# Redesigning a nanobody against glutamate racemase

Target, glutamate racemase: MDNRAIGFFDSGLGGLTSIPVLKKTLPNEKVLYFGDTARTPYGSKSPETVRKFSAQIVDYLVSKNVKLIVIACNTVTAMALDMLRDLHPDVPIVGVIEPTARHVAADGVDNVGIIGTKVTIGSGVYAERIHELNPGIRTHSLACPALVPLIEDGIIDNEIMDLTVRYYMDDFVKKNQINSLILGCTHYPLIASNIEKLYPDIKLYNSSAEVISDVVKILTEGELLASENEFPDRFYASDLSESFLRMTDTLFEGYDTKIKLKKLDE

Starting nanobody (VHH): QVKLEESGGGLVQAGGSLRLSCAASGRTFSNFNMGWFRQTPGKERELVAAIYGEVGYTHYADSVKGRFTISRDNAKSTVYLQMNSLKPEDTAVYYCAAYSYVTLKDYWGPGTQVTVSS

This is the structural model for those sequences.
Amino acid sequence: MDNRAIGFFDSGLGGLTSIPVLKKTLPNEKVLYFGDTARTPYGSKSPETVRKFSAQIVDYLVSKNVKLIVIACNTVTAMALDMLRDLHPDVPIVGVIEPTARHVAADGVDNVGIIGTKVTIGSGVYAERIHELNPGIRTHSLACPALVPLIEDGIIDNEIMDLTVRYYMDDFVKKNQINSLILGCTHYPLIASNIEKLYPDIKLYNSSAEVISDVVKILTEGELLASENEFPDRFYASDLSESFLRMTDTLFEGYDTKIKLKKLDE
Amino acid sequence: QVKLEESGGGLVQAGGSLRLSCAASGRTFSNFNMGWFRQTPGKERELVAAIYGEVGYTHYADSVKGRFTISRDNAKSTVYLQMNSLKPEDTAVYYCAAYSYVTLKDYWGPGTQVTVSS
């Protein structure tokens, strides 16, 4: 039993989509969340810059005595996870790519699409990991750079989002005979319903949710599950943007969430 | 897109047992975390038990640990709550809930009354 918080790091807003999954799965667990909204988007940064920013924020989370760190960002996971683990070998650190790839490989699907940011797709990490786990699976990747900006602007449940999804995916799905799709960005759960409506025969994999299976495993096997407690969740952002506050309100309706500005010393 | 229907509620004496069932209709039962919640008048709905995804990891409220068992049968698209050693304070409307971890949306059944007489 361990009532220390779980540290969540995201480059911006998308990592918040992992929090409802955690709360529905392990409701006693408490969260210390940091979103680096002042320096987003990470998906347009060099790998060196992503690693530097990620090291700063993970150092901060470690200093707050968290029991586990979740990298709730596909870009950070792709570019920095191994380096972060090397820097902090005494704190478990999990990312969103491995649990997702493992689930897809275990299901043994034929043709899996991977959508994400240009950096995530360009890294090839999903395709490489799926191939290592199950070489029989064909992967097809597609960068969808307009989706995140539209989501952050609140353009979600309307025709603009639907048309944008079709713009990216109609030919991609048809030409590659996609029957499964990795939502390779932690923003994409917010438009998963649009995708299900438009492509009802495609099984979706939510990277934000998949990482929670690793959280469950680590906390259970390490005997680190929280008991019932009254500690608050703590949410920090490096910039208190309207989009961040709106996202927390939408995702945590009726949940006591207090968001504080936190500027790191660089 | 998911419809939930509870059954198995009713009146039982303290110390007795009941088994609640929740049948789910829909195509993606394995994509849901399933749970049982309960509500007494004038109070907020509280989590009783949850079962996570295909792995079947379970969680229980402290007030029911050791007395209640949640299980799921994916082939029948059904989740169960076995309630043993019932107490008058377990009296509530019990709701089956499904949470899609793909779309982040909740689905709820209409509820079933459980009444435990002393």

Residues are numbered sequentially along each chain, not by antibody convention. All structures and binding changes were computed, and none was measured in the laboratory.

The site was largely helical. The nanobody's CDR2 loop lay against target Thr25, Leu26 and Pro27 and the helix carrying Val216 and Thr220. CDR3 covered target residues between Thr17 and Lys24, a helical patch around Ala192, and the strand from Leu204 to Asn206.

## 1. Tyr99Lys/Thr103Leu

With Tyr99Lys/Thr103Leu in CDR3, the modelled interaction got much weaker. Binder Tyr99 had rested against target Pro20, Val21 and Lys24, and binder Thr103 against target Ala192. The candidate could not be placed reliably. The new lysine may have repelled target Lys24, or leucine may have crowded the helix. The starting design remained the baseline.

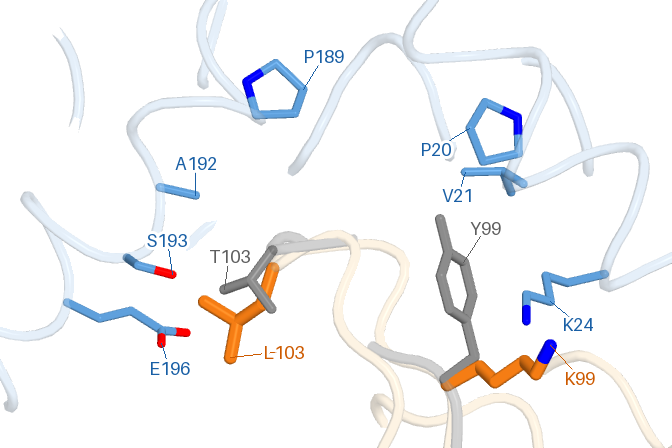
Tyr99Lys/Thr103Leu laid onto the earlier pose, with old side chains gray, new ones orange and target residues, including Lys24 and Ala192, blue. Each close-up shows one of several predicted models, with close polar atoms joined by dashes; some don't hold up in repeat predictions, and the text doesn't count them.

## 2. Tyr57Ile/Thr103His

Tyr57Ile/Thr103His came out far behind in the prediction and was dropped. In CDR2, Tyr57 had covered target Leu26, Val216 and Thr220. No dependable pose emerged to show the new contacts. Isoleucine has less reach than tyrosine, and histidine is bulkier than the threonine beside target Ala192, so either could have contributed.

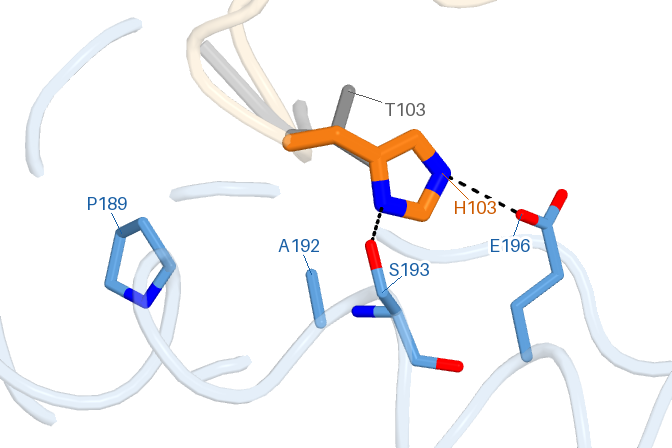
Thr103His with target Pro189, Ala192, Ser193 and Glu196.

## 3. Ala50Phe/Tyr57Phe/Tyr101Asp

For Ala50Phe/Tyr57Phe/Tyr101Asp, predicted affinity decreased, and the baseline stood. Binder Ala50 had only grazed target Lys24, while binder Tyr101 had contacted target Val21 and Ala209 and made a backbone hydrogen bond to Asn206. Aspartate seems poorly suited to those nonpolar neighbors. However, the pose was uncertain, and the added bulk at 50 or the lost hydroxyl at 57 could also have mattered.

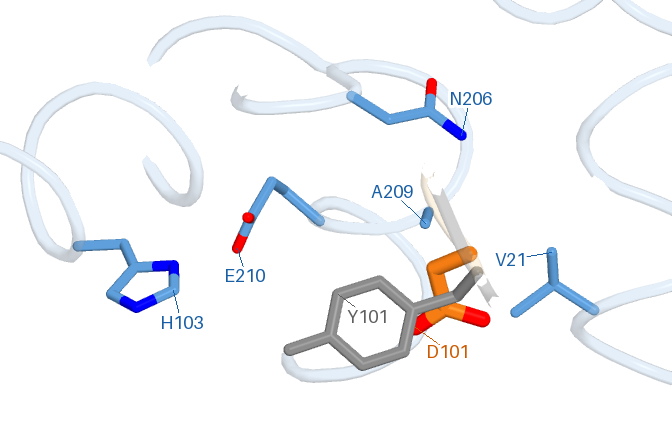
Tyr101Asp with target Val21, Asn206 and Ala209.

## 4. Glu54Ile/Tyr99His

Glu54Ile/Tyr99His improved predicted binding and became the baseline. In CDR2, Glu54 had sat near the similarly charged target Asp107, whereas Ile54 lightly touched target His103, Glu210 and Ser213. Binder His99 kept tyrosine's contacts with target Pro20, Val21 and Lys24, and binder Val55 gained packing against target Val216. Relief of charge repulsion is a plausible explanation, although neither substitution was tested alone.

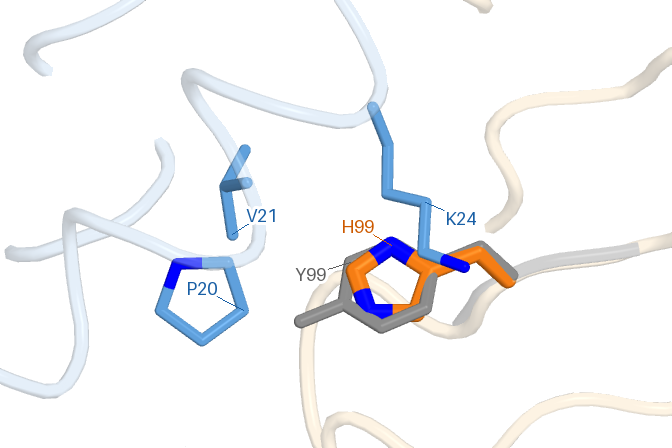
Tyr99His with target Pro20, Val21 and Lys24.

## 5. Tyr52Ser/Gly53Ala

The CDR2 pair Tyr52Ser/Gly53Ala strengthened the modelled interaction and was carried forward. In the baseline, binder Tyr52 had lain against target Thr25, Ile212 and Val216 and hydrogen-bonded to the backbone of Ala209. Ser52 merely brushed target Thr25, and binder position 53 made no persistent contact before or after. The contacts therefore did not explain the gain.

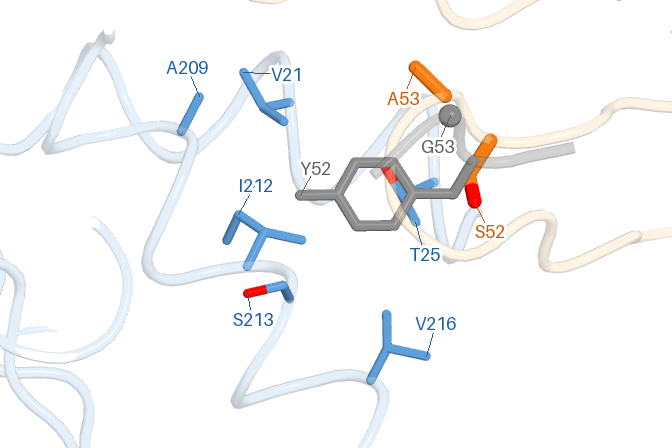
Tyr52Ser/Gly53Ala with target Thr25, Ala209, Ile212 and Val216.

## 6. Arg27Met/Val102Lys

After Arg27Met/Val102Lys, the modelled interface deteriorated sharply, and both substitutions were discarded. Arg27 in CDR1 had formed a salt bridge with target Glu196, and Val102 in CDR3 had packed against target Leu204. The candidate had no trustworthy pose. Methionine cannot form that bridge, and lysine brings charge to a hydrophobic contact, which offers two possible causes.

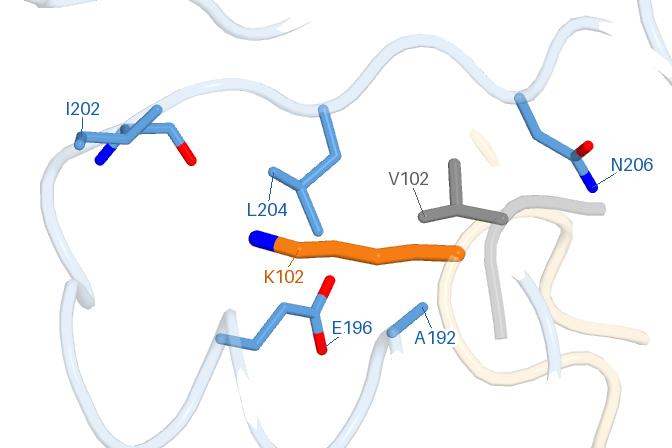
Val102Lys laid onto the earlier pose, with target Glu196, Ile202 and Leu204.

## 7. Tyr57Leu

Tyr57Leu alone greatly reduced predicted binding. The binder's tyrosine had spanned target Leu26, Val216, Thr220 and Leu225, but leucine reached only Leu26 and Val216. Hydrophobic character was apparently insufficient without the length and breadth of the tyrosine side chain. The baseline kept Tyr57.

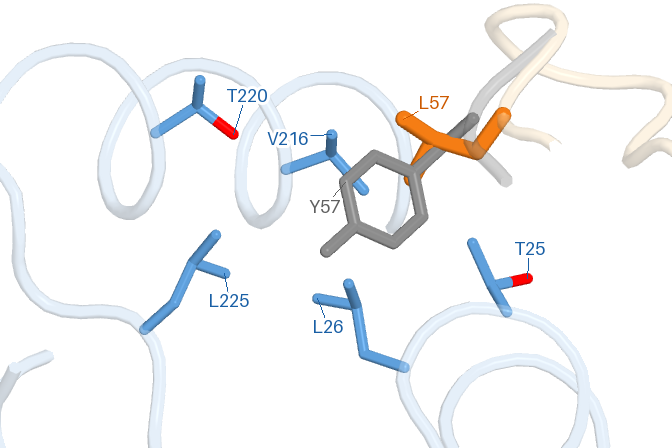
Tyr57Leu with target Leu26, Val216, Thr220 and Leu225.

## 8. Asn33Asp

With Asn33Asp in CDR1, predicted affinity fell steeply, so the baseline was retained. Binder Asn33 had made only glancing contact with target Val21, Lys24 and Thr25, and the candidate could not be positioned with confidence. Although a nearby lysine might seem to invite an acid, the cost of stripping water from a carboxylate may have outweighed any attraction.

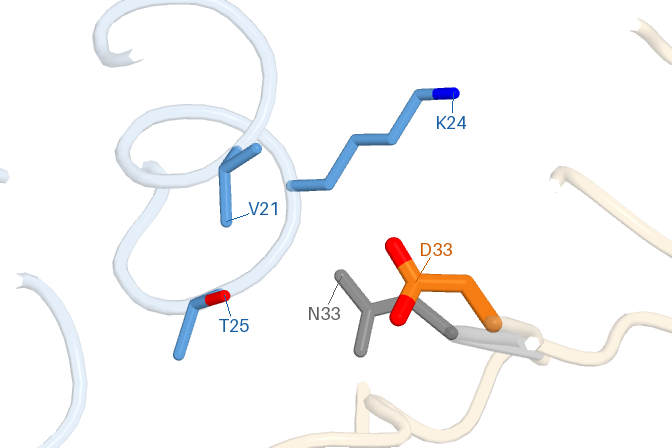
Asn33Asp with target Val21, Lys24 and Thr25.

## 9. Tyr57Val

Tyr57Val left the modelled interaction far weaker and was not kept. Of tyrosine's target partners, valine retained only Val216. Binder framework residue Leu47 also lost its contact with target Pro27, while binder Arg27 gained one with target Pro200. As with leucine, a smaller aliphatic side chain seemed unable to cover this patch.

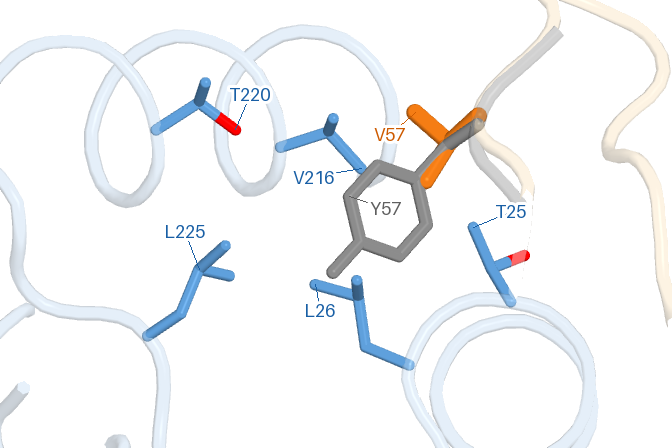
Tyr57Val with target Leu26, Val216, Thr220 and Leu225.

## 10. Ala50Pro/Lys105Arg

Ala50Pro/Lys105Arg finished far behind the baseline in the prediction and was set aside. Binder Pro50 skimmed target Thr25 as well as Lys24. In CDR3, Arg105 hydrogen-bonded to target Ser193, which lysine had scarcely touched in the baseline, but binder Val55 lost its packing against target Val216. These modest shifts hardly explained so large a decline. Proline may have distorted the backbone entering CDR2, though its effect was not isolated.

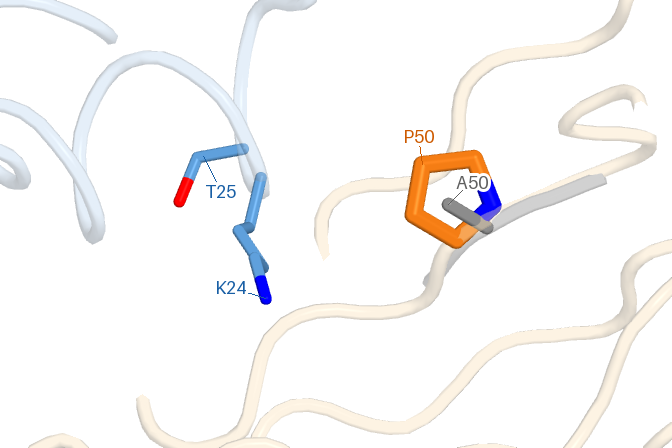
Ala50Pro with target Lys24 and Thr25.

## 11. Tyr57Gln/Tyr101Phe

Tyr57Gln/Tyr101Phe markedly reduced predicted binding, leaving the baseline in place. No reliable pose was obtained. Phenylalanine preserved the ring that had met target Val21 and Ala209, whereas glutamine replaced the ring facing target Leu26 and Val216 with a flexible polar group. The earlier single substitutions make binder position 57 the likelier cause.

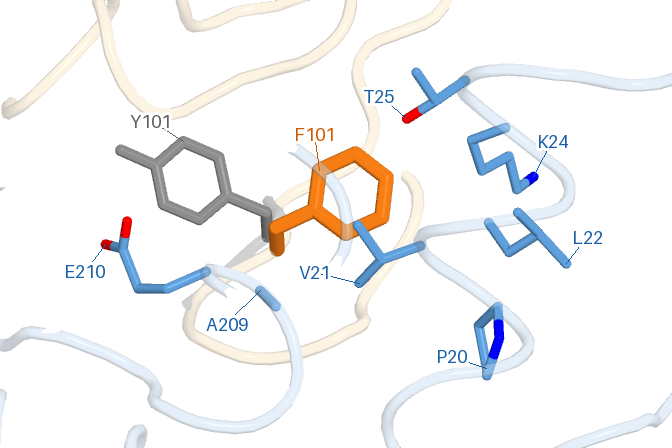
Tyr101Phe laid onto the earlier pose, with target Val21, Ala209 and Glu210.

## 12. Val102Ile

With Val102Ile, predicted affinity increased, giving a new baseline. Isoleucine rested against target Leu204 as valine had, and binder Ile54 gained contact with target Ala209. The extra carbon probably filled the space beside the target strand more fully while preserving a branched, nonpolar shape.

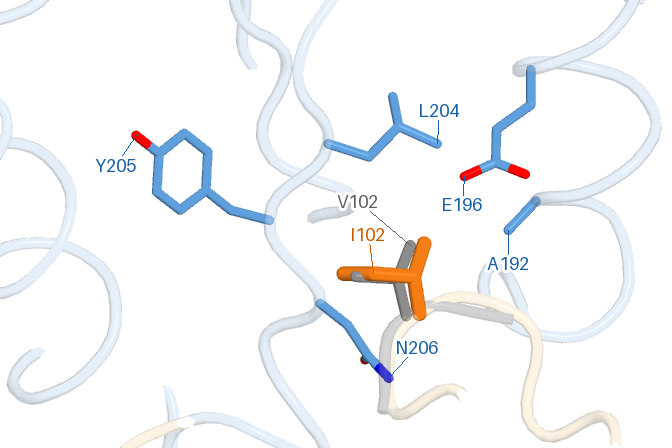
Val102Ile with target Leu204, Tyr205 and Asn206.

## 13. Thr28Asn/Asn33Thr/Tyr101Ile

Thr28Asn/Asn33Thr/Tyr101Ile came out ahead in the prediction, and all three entered the baseline. In CDR1, Asn28 grazed target Glu196 where threonine had made no lasting contact, and Thr33 turned a light touch on target Lys24 into packing. Binder Ile101 kept the backbone hydrogen bond to target Asn206 and the contact with Ala209, but gave up Val21.

Binder Ile54 now reached target Val21 and Ile212, and binder Ser52 hydrogen-bonded to target Thr25. Binder Ile54, Val55 and Tyr57 lost contact with target Glu210, Ser213 and Thr220, respectively. A smaller residue at 101 may have let CDR2 settle differently, but no single substitution can be credited.

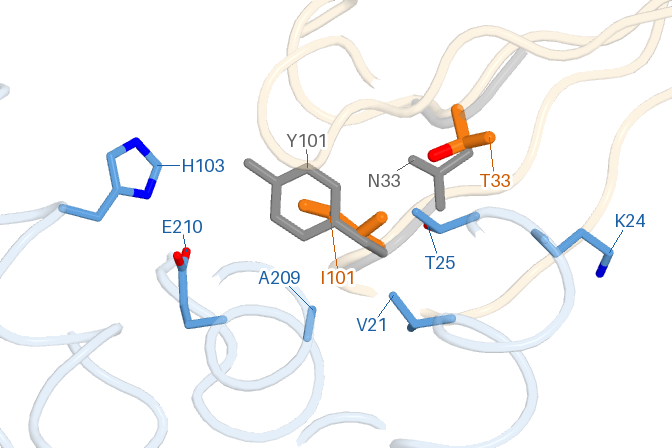
Tyr101Ile and Asn33Thr with target Val21, Lys24, Thr25 and Ala209.

## 14. Ala53Ser

Ala53Ser left predicted binding essentially unchanged, and alanine stayed. Neither side chain consistently touched the target, which may explain the tolerance. Binder Val55 gained packing against target Val216. Meanwhile, target Thr25 lost its hydrogen bond to binder Ser52 and its contact with Tyr57, and binder Ile54 lost target Val21.

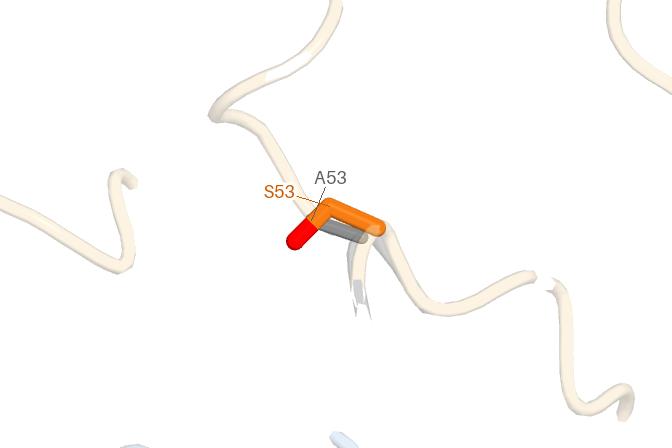
Ala53Ser, with no target residue near enough to be drawn.

## 15. Thr33Trp/Ile54Trp/His59Trp

With Thr33Trp/Ile54Trp/His59Trp, the modelled interface deteriorated, and the candidate was rejected. Binder Trp33 still packed against target Lys24 and added a hydrogen bond to its backbone, while binder Trp59 retained target Pro27. Binder Trp54, however, exchanged target Val21, Ala209, Ile212 and Ser213 for His103. Binder Ile101 picked up target Val21, but binder Ser52 and Tyr57 lost target Thr25. The large rings may together have prevented CDR2 from fitting closely.

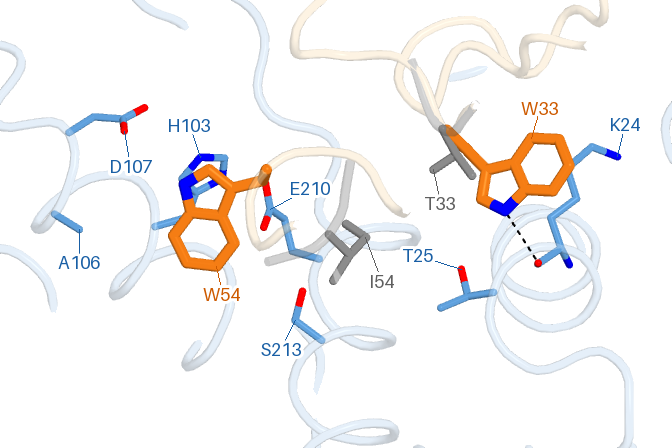
Ile54Trp and Thr33Trp, with the old binder laid onto the new pose beside target Lys24, Thr25, His103 and Ser213.

## The final design and what the target favors

The best design was candidate 13: QVKLEESGGGLVQAGGSLRLSCAASGRNFSNFTMGWFRQTPGKERELVAAISAIVGYTHYADSVKGRFTISRDNAKSTVYLQMNSLKPEDTAVYYCAAHSIITLKDYWGPGTQVTVSS

It carried Thr28Asn, Asn33Thr, Tyr52Ser, Gly53Ala, Glu54Ile, Tyr99His, Tyr101Ile and Val102Ile. Its interface was modelled with confidence, and its predicted binding was far better than that of the starting nanobody.

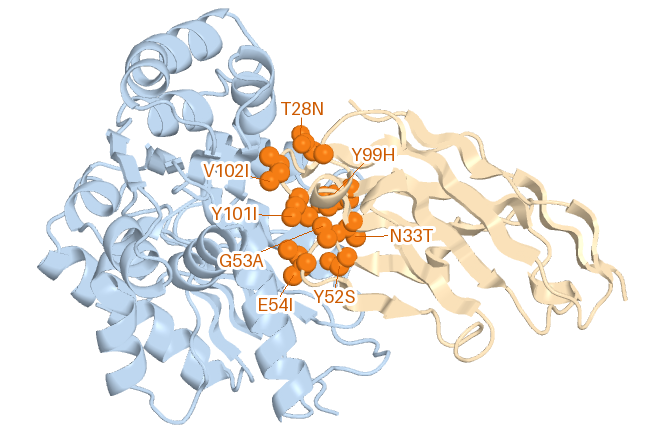
The final complex, with the target pale blue, the binder pale orange and side chains that differ from the start as orange spheres.

The predictions favor closely fitted, mostly nonpolar packing. Single substitutions gave the clearest evidence: tyrosine at binder position 57, over target Leu26 and Val216, and isoleucine at 102, against target Leu204. Combined substitutions supported a medium-sized hydrophobic residue at 54, small neutral polar residues at 33 and 52, histidine at 99, and isoleucine at 101, with its backbone hydrogen bond to target Asn206.

The rest of CDR3 completed the modelled interface. Thr103 met target Ala192 and Ser193, Leu104 covered target Thr17 and Pro189, Lys105 hydrogen-bonded to target Ser193, and Asp106 formed a salt bridge with target Lys24. None of these positions was varied alone.

The predictions argue against smaller aliphatic residues at binder position 57 and aspartate at 33. More tentatively, because the changes came in combinations, they disfavor charged side chains at 54, 99, 101 and 102, proline or phenylalanine at 50, extra bulk at 103, and filling the interface with tryptophans.